An exposed isoleucine on a β-strand, offering both a greasy side chain and a backbone able to hydrogen bond, marked the binding site on UPF0102 protein DW006_06585 from Eubacterium. The site also took in the target's N-terminus and a hydrophobic patch at the end of a helix. All structures and binding effects described here were computed, and none was measured.

Target: MILRGTMNTRKVGGFYEKKAIEYLKKENFKIIASNYSCKIGEIDVIASKEDTLHFIEIKYRKNLMYGNPLEAVNYRKQQKIYKTAMWFLNENQIFMDFQCSFDVIAITEEQIRYIYNCFGVM

Starting nanobody: QLQLVESGGGLVQAGGSMRLSCAASGSFDDTIDGWHRQAPGKQRELVAAIYNGRTSYDDSVKGRFTISRDNTKNTVYLQMNSLKVEDTAVYYCARVELGTDPLAYWGQGTQVTVSS

Computed backbone of the complex, before any changes:
């Protein structure tokens, strides 16, 4: 198996995950996997665009007026996402040469906001 | 359903060369293709992978094996040079269709035997 771990699970994402995936496809991202899980943590969507691998957290928000990216994903969650992404790269070394970006998609009933590279590399 | 068919295996002397082929019965735009091998009494191991022109190799085969893909023939190749007895195994091609629900497909395997 080239892609390992729970990528063989046939989980269907929720309503907001489906909206985020449709948005990403319209923006010319290639979906690598959704609902990736390993013993360390989970990543909602893994996608690629122009030799960059995007590890994406999806957040439902009632109000997007509050646009602080740090409040979208707390530090503990950021560290778990980072470690999960490193596990993914170790299990799927074909992606080792990609640049990595940690992004958030914030969704309300009215709009989708994509926040690129919103938490840093350690 | 997608089927993967390996060919090109057989008996070869150490130091020799062999090329394996994996033909797929369908066209897919976004796949990771690879070769795995399983020696007697051992677990199956990834040998080489290719995605979108990028390649990755197990350390034991770097510099000796080359994976490639012909998109017009929907065929993946493994060129094996400087073969060693330790390369003796059943070789399987594999394909992963990427997307929200990635799916893996496996071939039936082809035997490669390297004699000293």
């Amino acid at each position: 198996m080239i892609l390992r771990g729970t990528m063989n699970t046939r989980k269907v994402g929720g309503f907001y995950e489906k909206k985020a995936i449709e948005y990403l496809k319209k923006e010319n991202f290639k979906i690598i996997a959704s609902n990736y899980s390993c013993k360390i943590g989970e990543i909602d969507v893994i996608a690629s665009k122009e030799d960059t691998l995007h590890f994406i957290e999806i957040k439902y928000r009632k109000n997007l007026m509050y646009g602080n990216p740090l409040e979208a994903v707390n530090y503990r969650k950021q560290q778990k996402i980072y470690k999960t992404a490193m596990w993914f790269l170790n299990e799927n070394q074909i992606f080792m040469d990609f640049q990595c970006s940690f992004d958030v998609i914030a969704i309300t009933e009215e709009q989708i906001r994509y926040i690129y590279n919103c938490f840093g590399v350690m | 359903q997608l089927q993967l068919v390996e060919s090109g295996g057989g008996l070869v002397q150490a130091g020799g060369s062999m090329r394996l082929s994996c033909a797929a019965s369908g066209s897919f735009d976004d796949t990771i293709d690879g070769w795995h091998r399983q020696a007697p009494g051992k677990q199956r191991e990834l040998v080489a992978a290719i995605y979108n022109g990028r390649t990755s190799y197990d350390d034991s085969v770097k510099g000796r094996f080359t994976i490639s893909r012909d998109n017009t023939k929907n065929t993946v190749y493994l060129q094996m040079n400087s073969l060693k007895v330790e390369d003796t195994a059943v070789y399987y091609c594999a394909r992963v269709e990427l997307g929200t629900d990635p799916l893996a497909y496996w071939g039936q395997g082809t035997q490669v035997t390297v004699s000293s």

Numbering ran sequentially along each chain, without an antibody scheme. At the start, the binder's CDR3 loop lay along target strand residues I31 to S34, its CDR2 met target I94, F95, F98 and D51, and binder I32, H36, V96 and W106 gathered around target M1, I2 and L3. Each mutant was made from the running best, initially this starting nanobody.

The first mutant combined V to Y at position 96 with T to S at position 100, and was a poorer predicted binder. Binder Y96 still touched target I2 and L3. Serine kept the hydrogen bond to target S34 but, lacking threonine's methyl group, stopped packing against target I21 and S34. Binder I32 and P102 also lost contacts, and either replacement could have been responsible.

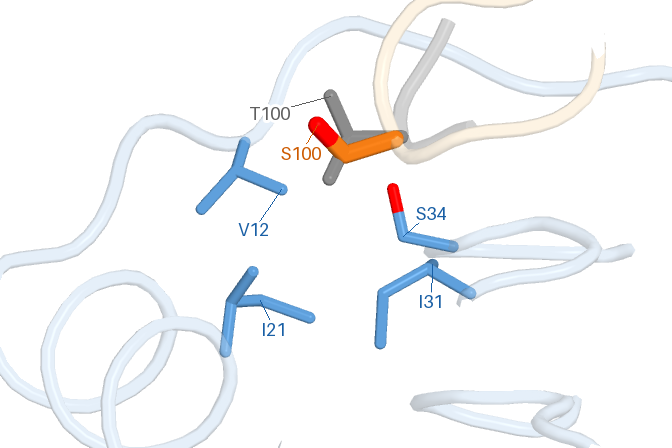
T to S at binder position 100, with the old side chain gray, the new one orange, and target V12, I21, I31 and S34 blue. Each close-up shows one of several predicted models, with close polar atoms joined by dashes; the text counts only contacts that most of the models share.

Pairing A to W at position 49 with P to D at position 102 was predicted to be very harmful. The alanine had only grazed target I94, while the proline had rested on target A33. The mutant could not be placed reliably, so crowding by tryptophan and a charge on a nonpolar surface were only possible explanations.

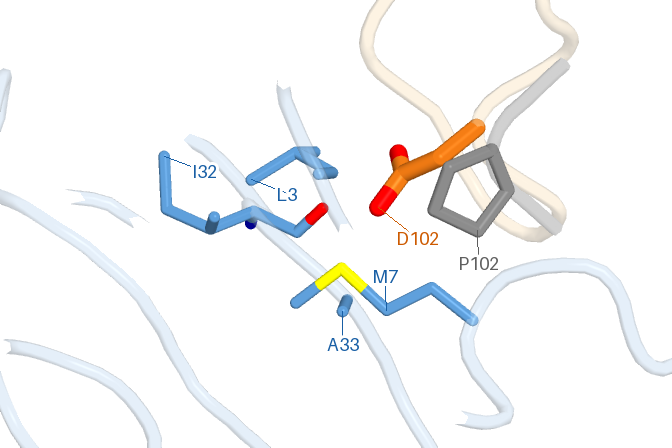
P to D at binder position 102, overlaid on the earlier pose beside target L3, M7, I32 and A33.

For S to N at position 56 with T to V at position 100, the predicted effect was positive. Binder N56 reached target Q93 as well as I94. Valine, with a methyl in place of threonine's hydroxyl, kept target I21, touched target V12 and added a backbone-to-backbone hydrogen bond with target S34. The credit could not be divided, and both replacements entered the running best.

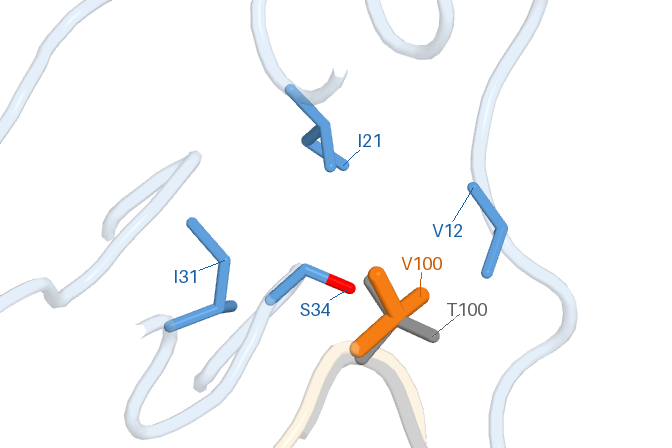
T to V at binder position 100, among target V12, I21, I31 and S34.

D to N at position 30 was predicted to stabilize the complex and was carried forward. Both side chains lay against target K30, but asparagine also hydrogen bonded to the backbone of target I31. Its amide can donate a hydrogen bond where aspartate's carboxylate cannot, which probably explained the gain.

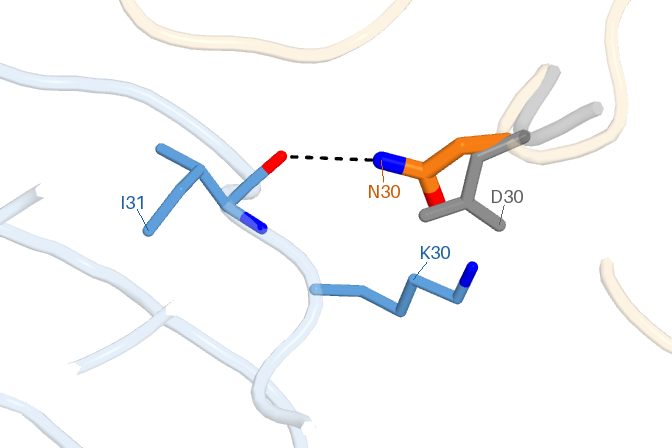
D to N at binder position 30, beside target K30 and I31.

Y to F at position 51 was predicted to be harmful. The ring still sat against target I94, F95 and F98, so its own contacts did not explain the result. Elsewhere, binder H36 lost a hydrogen bond to the backbone of target M1, perhaps through a small shift in pose.

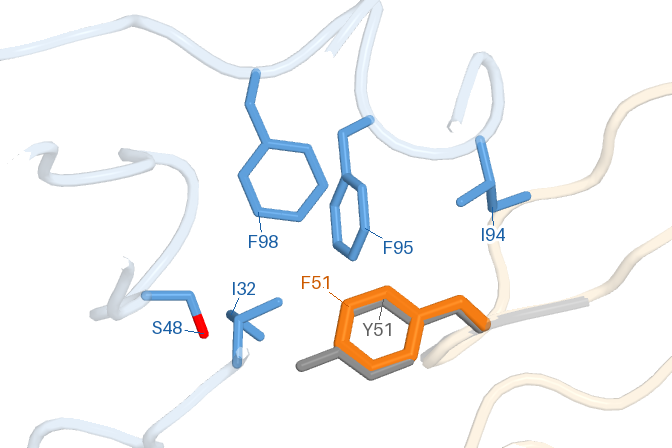
Y to F at binder position 51, facing target I94, F95 and F98.

Combining N to Y at position 30 with R to E at position 54 gave a much poorer predicted binder, with no trustworthy pose. It removed both the amide that bonded to target I31 and the arginine that formed a salt bridge with target D51. Glutamate might also have repelled that aspartate.

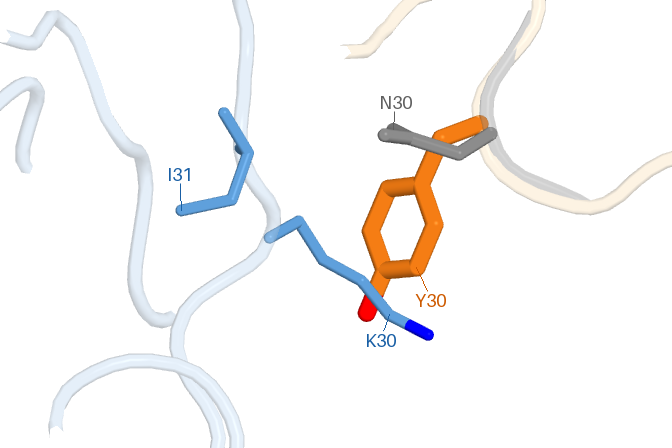
N to Y at binder position 30, overlaid on the earlier pose near target K30 and I31.

P to G at position 102 was predicted to destabilize the complex. Proline had nestled against target L3 and A33, whereas glycine made no lasting contact. Hydrogen bonds from binder V100 to target S34 and from binder H36 to target M1 also vanished, suggesting that the rigid ring had helped hold CDR3 in place.

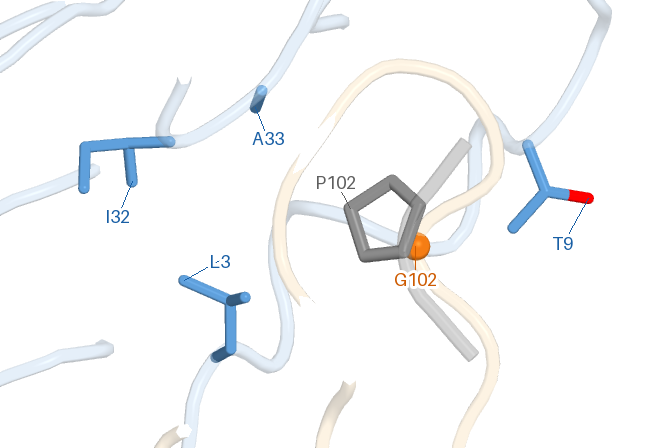
P to G at binder position 102, near target L3, T9, I32 and A33.

V to W at position 100 was predicted to be harmless but no real help, so valine stayed. Tryptophan preserved the contact with target I21 and the hydrogen bonds with S34, and added packing against target E17 and S34. There was evidently room for bulk, though extra contact brought no clear reward.

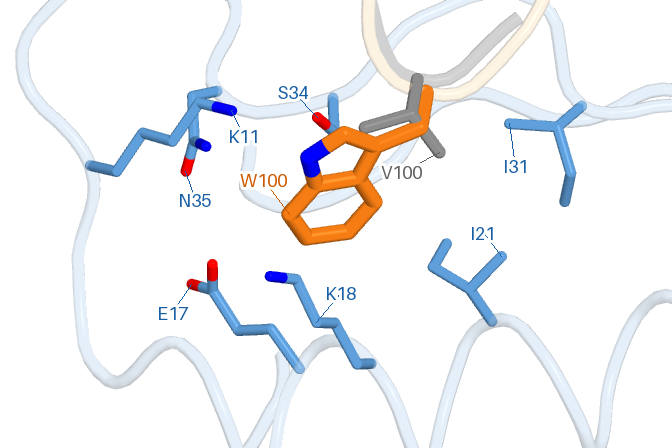
V to W at binder position 100, with target E17, I21 and S34.

The predicted effect of I to W at position 32 with V to Y at position 96 was strongly negative. Binder I32 had touched target F95, and binder V96 had touched target M1, I2 and L3. No dependable pose emerged, possibly because two large rings overfilled this region.

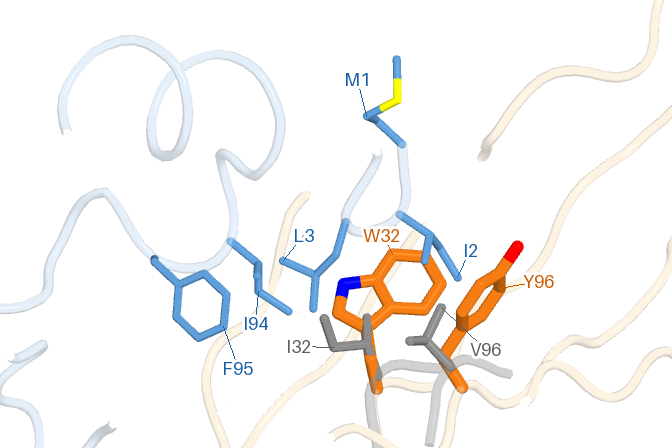
I to W at binder position 32 and V to Y at position 96, near target M1, I2, L3 and F95.

G to E at position 99 made a poorer predicted binder. Glycine's backbone had hydrogen bonded to the backbones of target I31 and I32, as neighbouring strands do in a sheet. Glutamate lost that pairing and formed a salt bridge with target K25, apparently too little compensation. Binder P102 also left target A33.

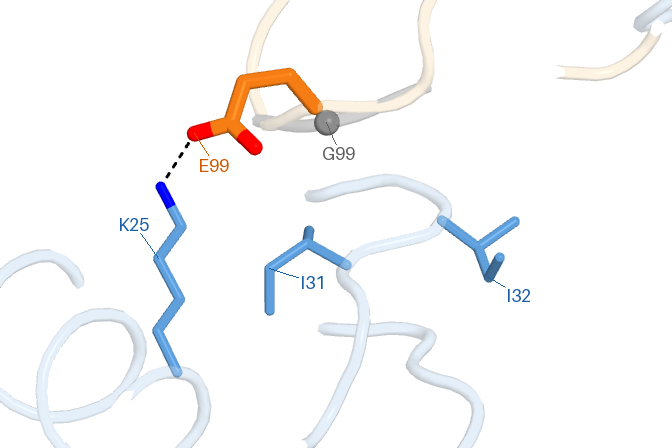
G to E at binder position 99, with target K25, I31 and I32.

Together, N to R at position 56 and G to P at position 99 were predicted to be harmful. Arginine added a hydrogen bond to target Q93. Proline, which has no backbone NH, touched target I31 without pairing to the strand, and binder V100 lost its hold on target I21 and S34. The disturbed loop seemed the likelier cause, though neither replacement was tested alone.

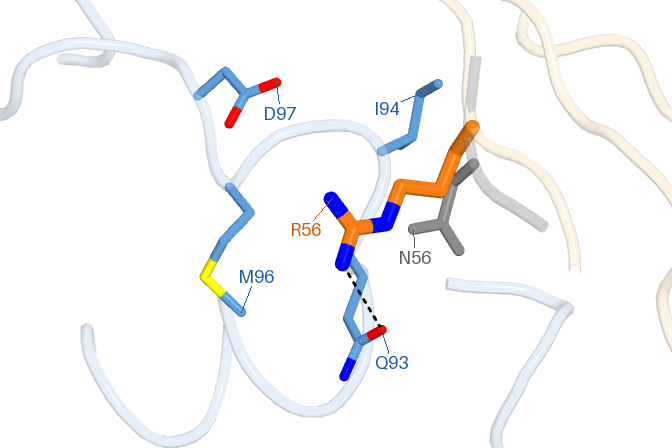
N to R at binder position 56, beside target Q93 and I94.

N to D at position 30 with G to S at position 99 was predicted to destabilize the complex greatly. Aspartate lost the hydrogen bond to target I31 and scarcely reached target K30. Serine kept the backbone pairing with target I31 but not I32. Two attachments to the same strand were thus loosened at once, which may explain the size of the loss.

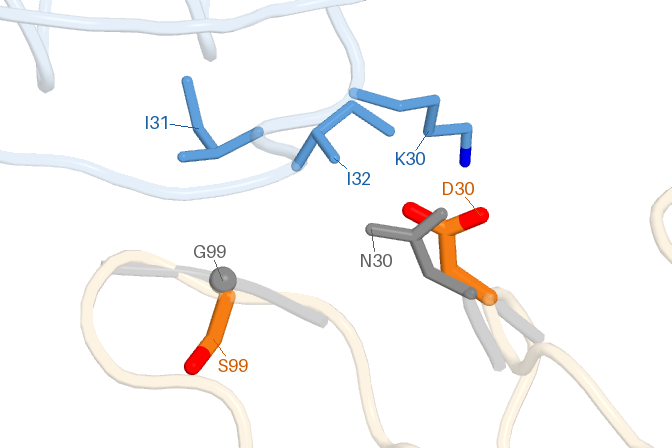
G to S at binder position 99 and N to D at position 30, along target K30, I31 and I32.

A mutant carrying G to E at position 34 and Y to Q at position 51 was a far poorer predicted binder, and its placement was uncertain. Glutamine removed the ring that had covered target I94, F95 and F98. The glycine had made no steady target contact, but a charged side chain there might have crowded its neighbours.

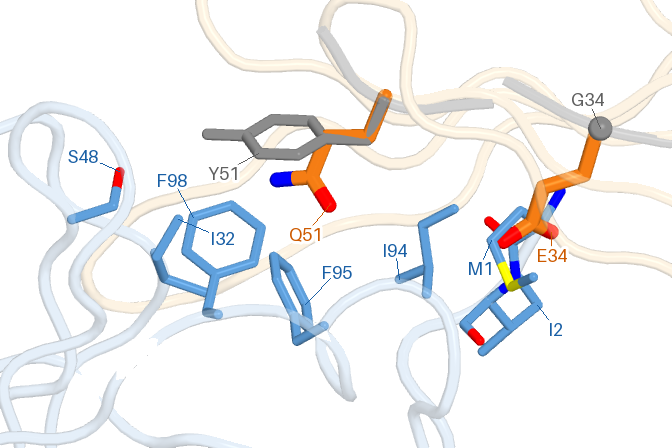
Y to Q at binder position 51 and G to E at position 34, overlaid on the earlier pose near target I94, F95 and F98.

N to E at position 52 with G to R at position 53 was predicted to be helpful, and both joined the running best. Neither original residue had held a target contact. Glutamate now formed a salt bridge with target K30, arginine stayed unengaged, and binder H36 gained contact with target I2. The charge pair was a plausible cause, although it was never isolated.

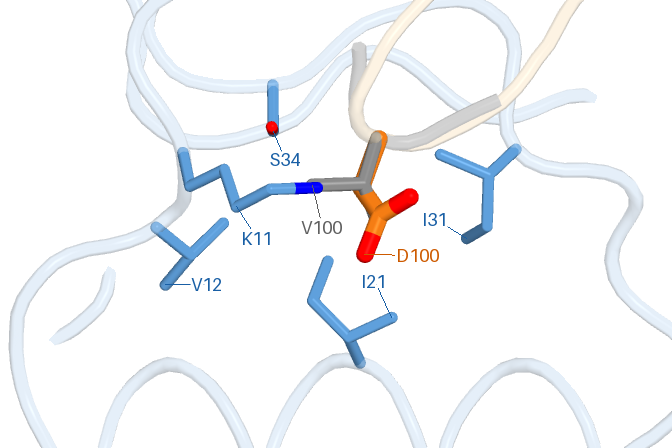
N to E at binder position 52 and G to R at position 53, with target K30.

Taken alone, N to D at position 30 had a negative predicted effect. The hydrogen bond to target I31 disappeared again, and aspartate merely brushed target K30 despite their opposite charges. This supported the inference that the position needed a donor more than a charge.

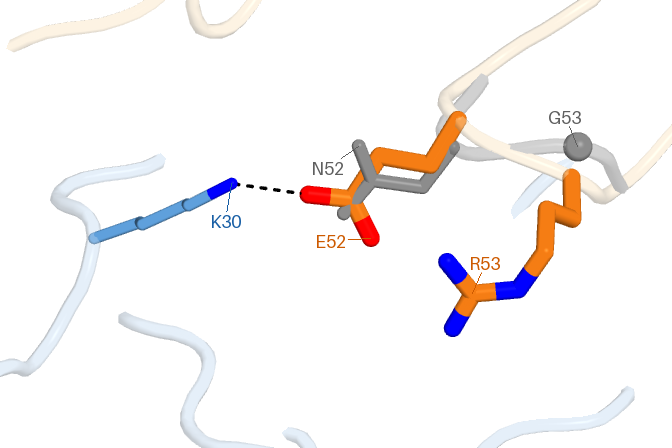
N to D at binder position 30, beside target K30, I31 and I32.

R to H at position 54 left predicted binding about the same, and arginine was retained. Histidine kept the contact with target F98 and exchanged the salt bridge to target D51 for a hydrogen bond and packing. Binder E52 also came close to the like-charged target D51, which may have offset any benefit.

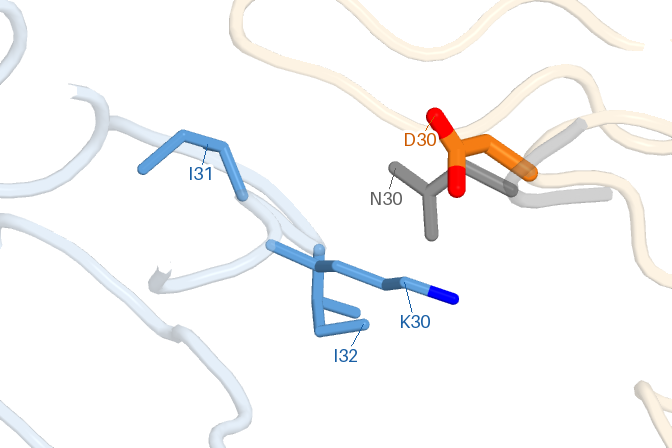

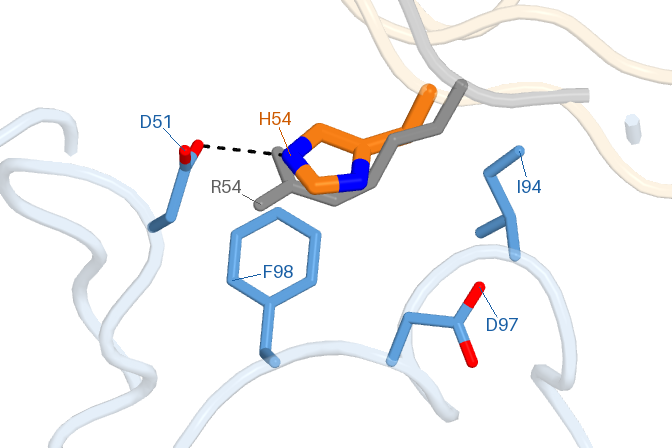

R to H at binder position 54, near target D51 and F98.

The overall best design carried N30, E52, R53, N56 and V100 as its replacements. It was a far better predicted binder than the start, with a confidently modelled interface.

Final nanobody: QLQLVESGGGLVQAGGSMRLSCAASGSFDNTIDGWHRQAPGKQRELVAAIYERRTNYDDSVKGRFTISRDNTKNTVYLQMNSLKVEDTAVYYCARVELGVDPLAYWGQGTQVTVSS

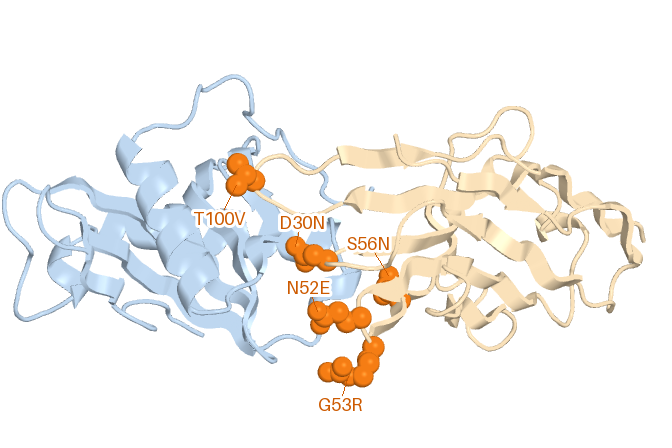
The final complex, with the target pale blue, the binder pale orange and the side chains that differ from the start as orange spheres.

The predictions favored a binder that paired with the target's I31 to S34 strand. On the binder, that meant glycine at 99 for backbone hydrogen bonds, asparagine at 30 as a donor, proline at 102, and a hydrophobic residue at 100, either valine or tryptophan, against target I21. Around the target's I94, F95 and F98 patch they favored binder Y51, hydroxyl included, with arginine or histidine at 54 facing target D51. Binder N56 near target Q93 and binder E52 opposite target K30 each belonged to a favorable pair of replacements. Modest aliphatic side chains at binder positions 32 and 96 appeared to suit the target's N-terminus, though enlarging them was tested only in combinations. The predictions disfavored aspartate at binder position 30, added flexibility at 102, and giving up backbone pairing at 99, even in return for a salt bridge.